The target is the cell division protein ZapA from Bradyrhizobium.

Target sequence: MKRLKLGMATDKAASLVSDDGVITLACEDARDVAMSIARAVNHHDALVAALTPFRSREMGNALVHMIDYREPNSEAAQARLIQLVAMIDVILDSAEAEEDEPDAAS

Starting binder sequence: SKKEDKRKIKVLKTIKKILKRAIRILEVVLKEVPLDEELTRLLKKALELIKEFDKAAERRIKELEKEVKREQ

Predicted starting complex, target first:
Amino acid sequence: MKRLKLGMATDKAASLVSDDGVITLACEDARDVAMSIARAVNHHDALVAALTPFRSREMGNALVHMIDYREPNSEAAQARLIQLVAMIDVILDSAEAEEDEPDAAS
Amino acid sequence: SKKEDKRKIKVLKTIKKILKRAIRILEVVLKEVPLDEELTRLLKKALELIKEFDKAAERRIKELEKEVKREQ
Repeated sequence: MKRLKLGMATDKAASLVSDDGVITLACEDARDVAMSIARAVNHHDALVAALTPFRSREMGNALVHMIDYREPNSEAAQARLIQLVAMIDVILDSAEAEEDEPDAAS
Repeated sequence: SKKEDKRKIKVLKTIKKILKRAIRILEVVLKEVPLDEELTRLLKKALELIKEFDKAAERRIKELEKEVKREQ
């Protein structure tokens, strides 16, 4: 995973650096703004990367097969896996759906 | 069989790496990122479930390793 790092930073200008590029900011409190952006981007990408495997059929099949689903409790384990995947879907959708849809004035 | 048990151990160890990374990142997000209460609650529940799967995988690995050792 590629991370944004704070590069040059002053009160009025800052840069965010990754392996593939540089993003430049010019604003008040540019250092604090850049650090907030880097923190949000780095944690968001890490969260998505960590949760995405749980949405795959391969991961779900592996978990069920390796955690002996033939036991009397296997249906409960499958239900918990399904619940986990559903919650992960809600978490990722909620992170994107936080934007309000504004009413058109006309 | 011993060969089958060794294959299961390898797969479980790979799955456990994924589970542990998810646990570590979820714990960091819950501590470092400001989230609304609803999202925090969902993340805490997901973390709890992932930890349960991690413990089940760890126990299964230990059981299989014991069986392999007894068979020499």

None of these binders has been made or tested, so every structure and binding effect is a prediction.

## Step 1: Larger side chains

Does L26W/L49F/F53W/A56L, which adds bulk to both binder helices, improve on the starting design?

Result: It is predicted to be harmful. Neither design settles into a reliable position on the target, so contacts cannot explain the difference. The starting design remains the reference, the design that each step builds on and is compared with.

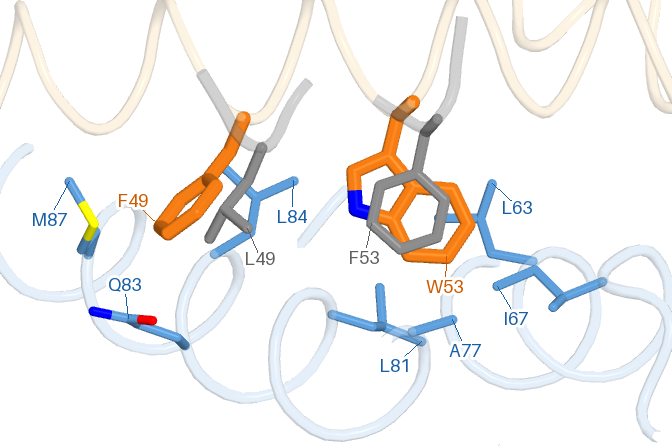
F53W and L49F near target Leu63, Ile67, Leu84 and Met87, with old side chains gray, new ones orange and target residues blue. Only one of the repeated predictions is pictured each time, with dashes for its possible hydrogen bonds; only those that persist from model to model count as bonds in the text.

## Step 2: Proline and glycine

What does L19V/V29I/E52P/R60G do?

Result: Computed binding goes down. Again there is no dependable placement to inspect, though proline and glycine may destabilize the binder's second helix.

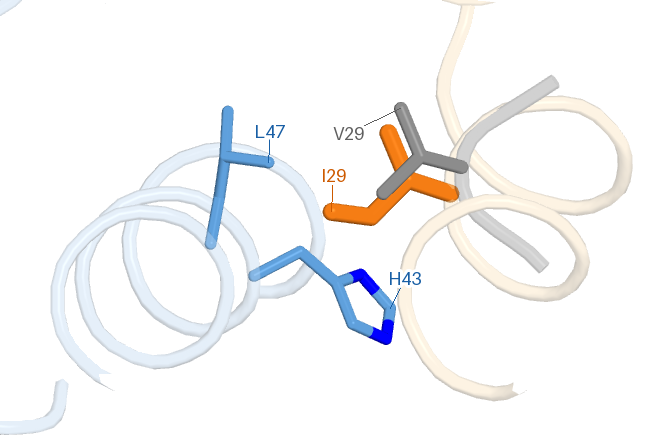
V29I with target His43 and Leu47.

## Step 3: Two acidic residues

How does E32D/R59E, with one substitution in each helix, compare?

Result: A predicted gain, and this becomes the reference. The binder now takes a defined position, yet its Asp32 only grazes target His43 and its Glu59 has no lasting partner. These contacts do not explain the improvement.

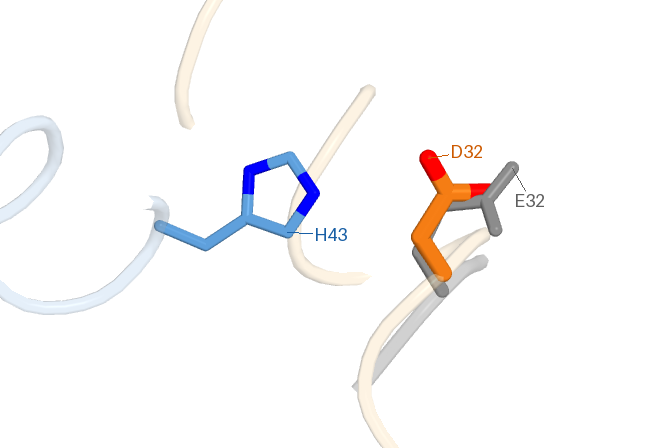
E32D beside target His43.

## Step 4: Three leucines and an alanine

What follows from L19K/A22P/L26D/L42F?

Result: A large predicted loss. In the reference, binder Leu19 and Ala22 rest on target Phe54, Leu26 on Leu51, and Leu42 on Met87, Val90 and Ile91. The variant cannot be placed reliably, plausibly because it puts charges against a nonpolar surface and a proline inside the first helix.

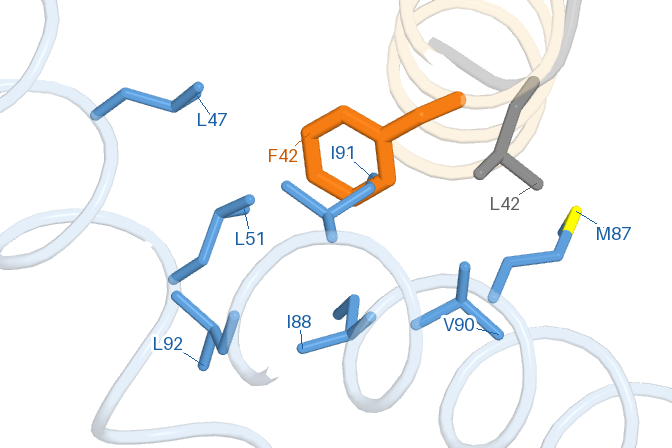
L42F overlaid on the reference pose, near target Met87, Val90 and Ile91.

## Step 5: Along the second helix

Is A46I/L49E/E52D/R60L helpful or harmful?

Result: It is predicted to be very helpful, and becomes the reference. Binder Ala46 hardly reached target Leu84 and Met87, whereas Ile46 packs against both and Ile88. Leu60 likewise turns a glancing contact with target Met66 into packing on Met66 and Tyr69.

Binder Glu49 gives up some of leucine's packing but forms a salt bridge, a pairing of opposite charges, with target Arg80. Asp52 keeps its predecessor's bridge to Arg80 and adds target Arg70, which binder Glu59 now reaches too. Fuller nonpolar packing and matched charges probably both contribute, though no substitution is isolated.

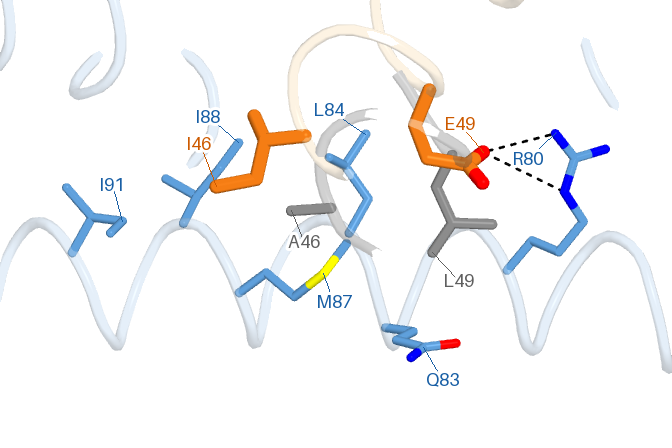
L49E and A46I near target Arg80, Leu84, Met87 and Ile88.

## Step 6: Four aliphatic positions

Can the binder accommodate I15Y/I25V/L26V/I46E?

Result: Computed binding falls sharply, and no clear pose remains. The two valines shorten binder side chains that lay on target Leu47, while Glu46 brings a charge to the patch of target Leu84, Met87 and Ile88. Either could be costly, as could the larger Tyr15.

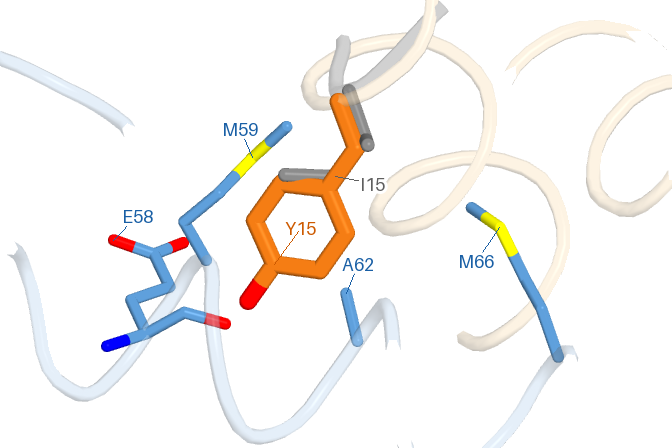
I15Y overlaid on the reference pose, near target Met59 and Ala62.

## Step 7: Redistributing charge

What is the effect of R21N/V33I/E49M/K55E?

Result: The variant is less likely to bind, by the model. Binder Met49 packs against more target residues than Glu49 did, but cannot form the salt bridge to Arg80. Binder Asp52 also loses target Arg70, and Glu55 finds no steady partner. The extra packing may not repay the lost charge pairs.

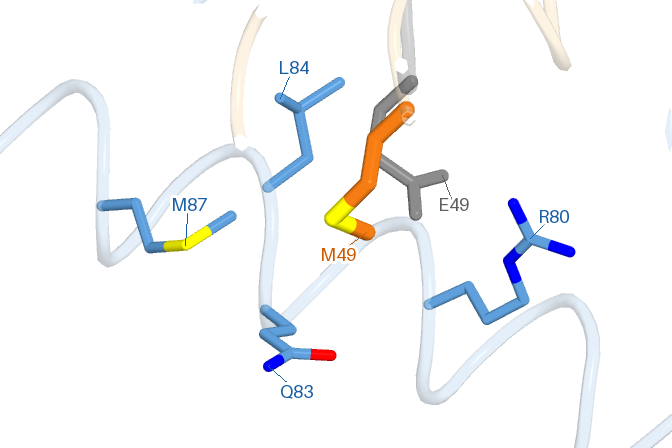
E49M with target Arg80, Gln83, Leu84 and Met87.

## Step 8: Two shorter side chains

Does R21Q/L43A make a difference?

Result: It is predicted to be very harmful. Binder Arg21 lay against target Ala49, and Leu43 against Ile91; Gln21 merely brushes Ala50, and Ala43 scarcely reaches Ile91. Binder Asp52 loses its bridge to target Arg70 as well, suggesting that local trimming can shift distant contacts.

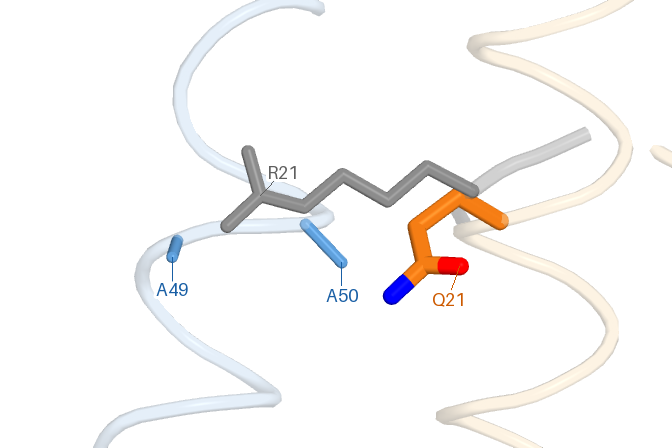
R21Q near target Ala49 and Ala50.

## Step 9: Positions 50 and 59

How does the binder fare with I50E/E59N?

Result: A large predicted loss, with no trustworthy placement. Binder Ile50 packed on target Phe54 and Leu84, where a charge would be hard to bury. Neutral Asn59 also cannot replace the salt bridge from Glu59 to target Arg70.

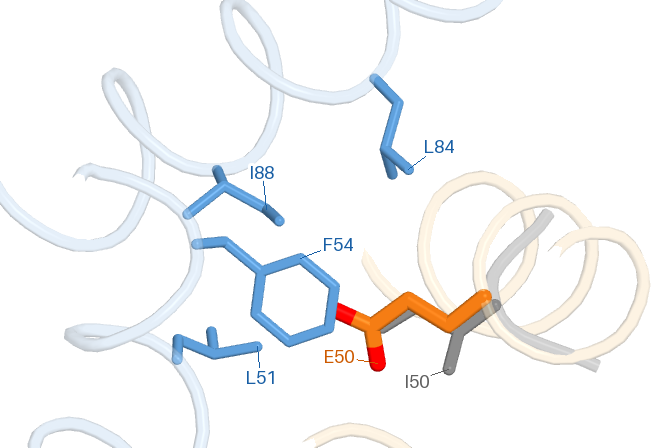
I50E overlaid on the reference pose, near target Phe54 and Leu84.

## Step 10: Helices and loop together

What happens with R21Q/P34R/L42A/E49K?

Result: Computed binding drops steeply and the pose becomes uncertain. Binder Lys49 would put a positive charge where glutamate paired with target Arg80. Ala42 removes most of a side chain that covered target Met87, Val90 and Ile91. Both are plausible causes.

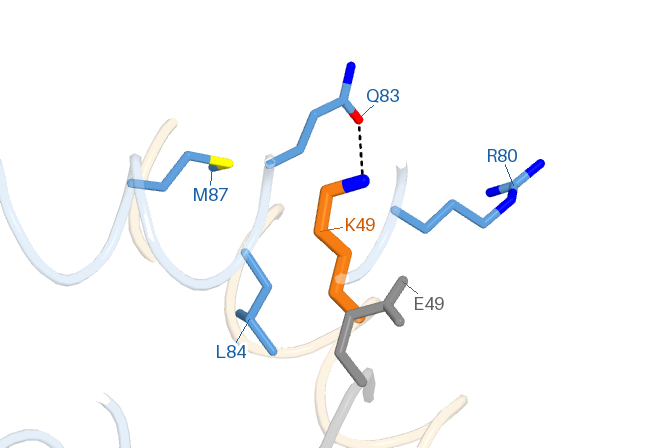
E49K near target Arg80 and Leu84.

## Step 11: Late in the first helix

Would L26D/D32Q suit this target?

Result: The binder is far less likely to bind, by the model, and has no settled position. Its Asp32 only skimmed target Arg39 and His43, but its Leu26 packed on Leu47. A charge against that leucine is the likelier problem, consistent with step 4.

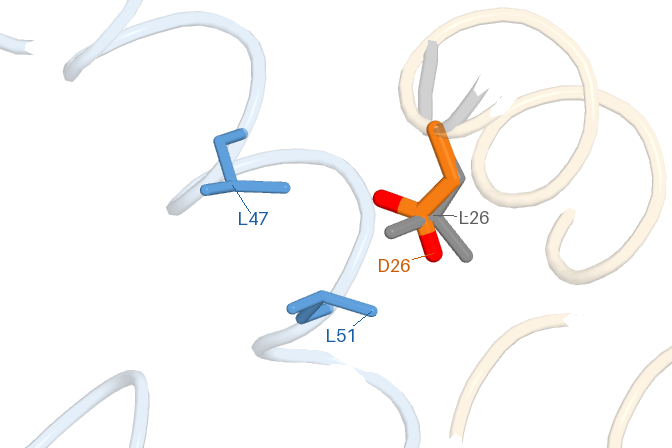
L26D overlaid on the reference pose, near target Leu47 and Leu51.

## Step 12: Threonine and isoleucine

What comes of L12T/V33I?

Result: A predicted loss. Binder Thr12 still meets target Met66, and Ile33 in the loop adds target Arg39 to valine's contacts with Ala40 and His43. The contacts offer no clear explanation; touching more residues need not help.

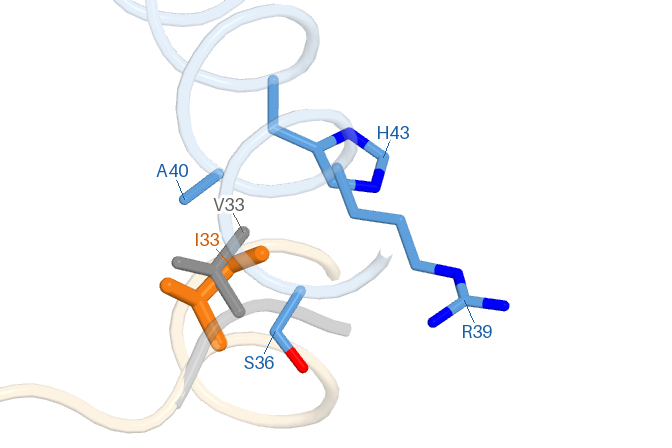
V33I with target Arg39, Ala40 and His43.

## Step 13: Changing size and polarity

How does L12Q/L19A/L26F/A56R compare with the reference?

Result: It is predicted to be strongly harmful, leaving no reliable pose. Binder Ala19 is probably too short to replace leucine on target Phe54 and Met59. Arg56 may also be repelled by target Arg70, against which the small Ala56 sat.

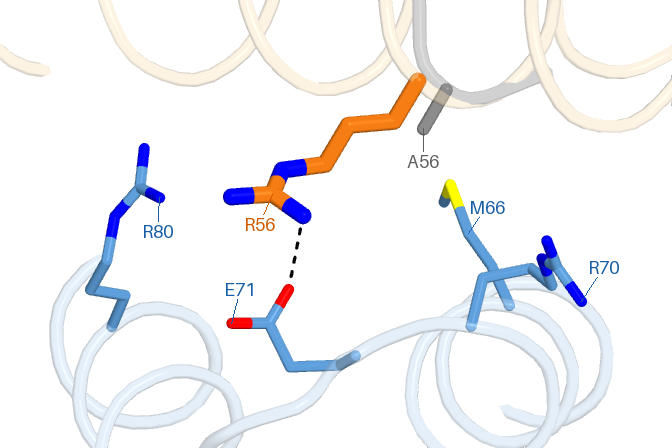
A56R near target Met66, Arg70, Glu71 and Arg80.

## Step 14: Asparagine and glycine

Does D32N/A56G matter?

Result: Computed binding goes down a long way. Binder Asn32 only grazes target Arg39, and Gly56 nearly loses the contact that alanine made with target Arg70. Binder Glu59 loses its bridge to that arginine, and Val33 leaves target His43. The alanine's methyl group may help seat the helix, though its effect is not isolated.

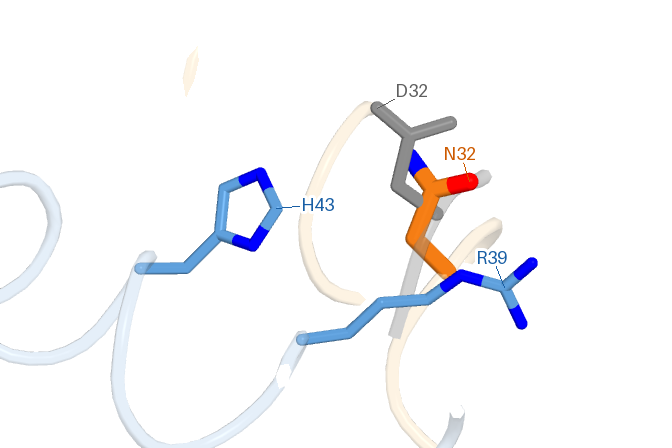
D32N near target Arg39 and His43.

## Step 15: An aromatic in the loop

What does R21V/V33F/K55Q/A56Q bring?

Result: A large predicted loss, with the binder's position left unresolved. Binder Phe33 may crowd target Ala40 and His43, where valine fitted, and Gln56 may be too large beside target Arg70.

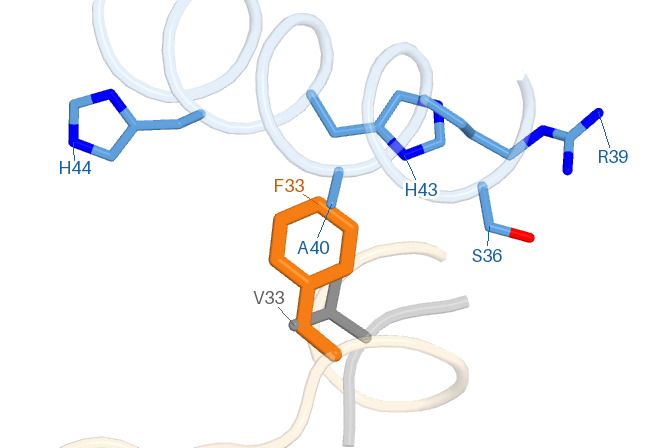
V33F near target Arg39, Ala40 and His43.

## Step 16: Two isoleucines, a lysine and an alanine

Is the binder more or less likely to bind with I15E/I18T/K55E/A57G?

Result: More likely, by the model, and this becomes the reference. Binder Glu15 retains the contacts with target Met59 and Ala62, and Thr18 those with Pro53 and Met59, so these sites appear to tolerate polar residues. Gly57, like alanine, hardly touches target Met66.

Binder Lys55 only brushed target Arg70, whereas Glu55 forms a salt bridge with it. Binder Leu19 also gains target Leu63 and Met66, although Ile46 loses Leu84. K55E made no such bridge in step 7, so its value probably depends on the accompanying substitutions.

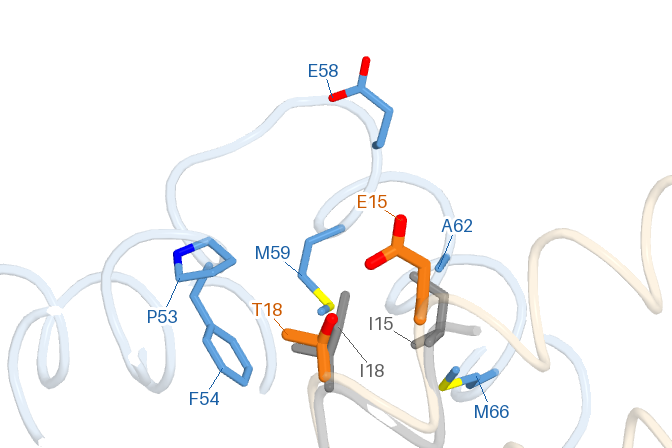
I15E and I18T near target Pro53, Met59 and Ala62.

## Step 17: Two leucines

What is the outcome of L19Y/L42I?

Result: Computed binding goes down markedly. Binder Tyr19 meets the same target residues as leucine: Phe54, Met59, Leu63 and Met66. Ile42, however, keeps only target Ile91, losing Met87 and Val90, and binder Phe53 loses target Leu81. Side-chain shape seems to matter even when nonpolar character is largely preserved.

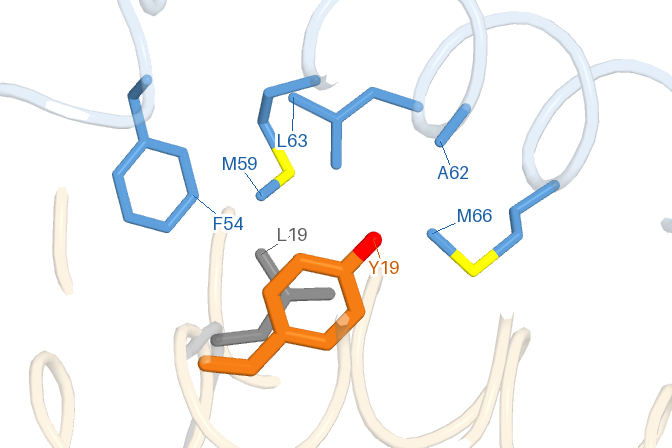
L19Y with target Phe54, Met59, Leu63 and Met66.

## Step 18: Tyrosine with glutamine

And if the pair is L19Y/E59Q?

Result: This too is a large predicted loss. Binder Gln59 lacks glutamate's bridge to target Arg70 and barely reaches Tyr69, while Glu55 loses its bridge too. As in step 17, binder Leu12 leaves target Ala62 and Phe53 leaves Leu81, hinting that the bulkier Tyr19 disturbs the fit.

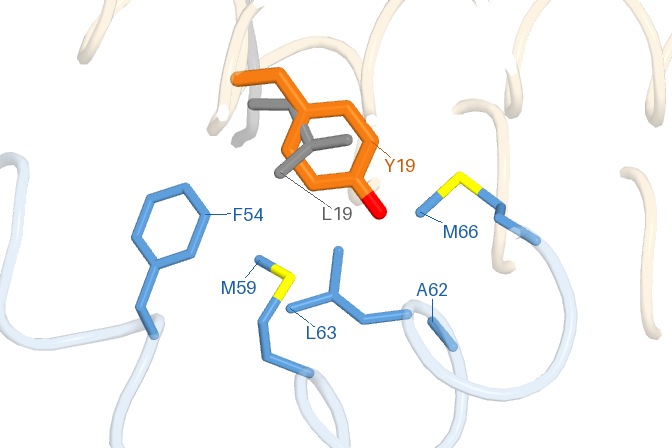
L19Y among target Phe54, Met59, Ala62, Leu63 and Met66.

## Step 19: Moving an aromatic ring

Does E15Y/L19M/I46V/F53V change the picture?

Result: It is predicted to be harmful. Binder Phe53 spanned target Leu63, Ile67, Leu81 and Leu84, whereas Val53 reaches only Met66 and Ile67. Binder Met19 loses target Met59. Tyr15 adds target Glu58 and Val46 adds Ile91, but these apparently do not compensate.

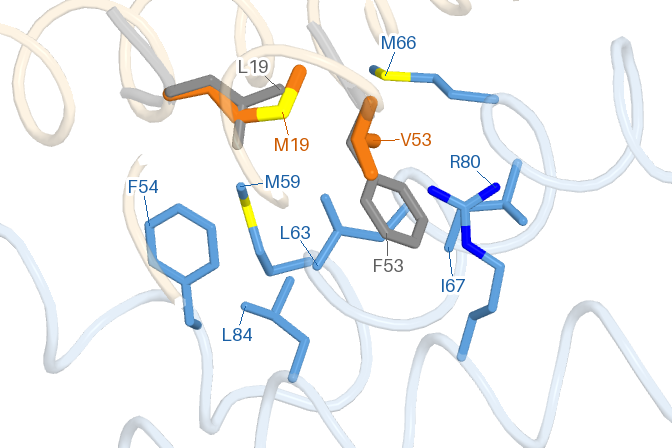
L19M and F53V near target Phe54, Leu63, Ile67 and Leu84.

## What the predictions favor

The best design is the reference from step 16, which carries the substitutions of steps 3, 5 and 16. Its interface is modelled with confidence, and it is predicted to be far more likely to bind than the start.

Final binder sequence: SKKEDKRKIKVLKTEKKTLKRAIRILEVVLKDVPLDEELTRLLKKILEEIKDFDEAGEELIKELEKEVKREQ

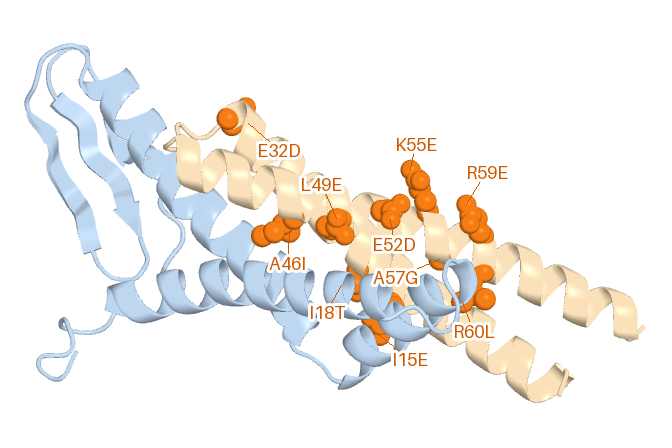
The final complex, with the target pale blue, the binder pale orange and side chains that differ from the start as orange spheres.

The predictions favor two helices with well-fitted nonpolar side chains. On the binder's first helix, Leu19 covers target Phe54, Met59, Leu63 and Met66, while Ile25 and Leu26 meet Leu47. On the second, Leu42, Leu43 and Ile46 share the target surface from Met87 to Ile91. Ile50 rests on target Phe54 and Leu84, and the large Phe53 reaches Leu63, Ile67, Leu81 and Leu84.

Beside this core, the model favors acidic residues: binder Glu49 and Asp52 for target Arg80, and Asp52, Glu55 and Glu59 for Arg70. Small Ala56 fits against that arginine, and Leu60 lies on target His65 and Tyr69. Binder positions 15 and 18 can be polar.

Since substitutions always came in groups, the cautions are inferences. On the binder, avoid charges at 19, 26, 46 and 50, tyrosine at 19, and smaller side chains at 42, 43 and 53. Avoid enlarging Val33, replacing Ala56 or removing the acids that face the target's arginines.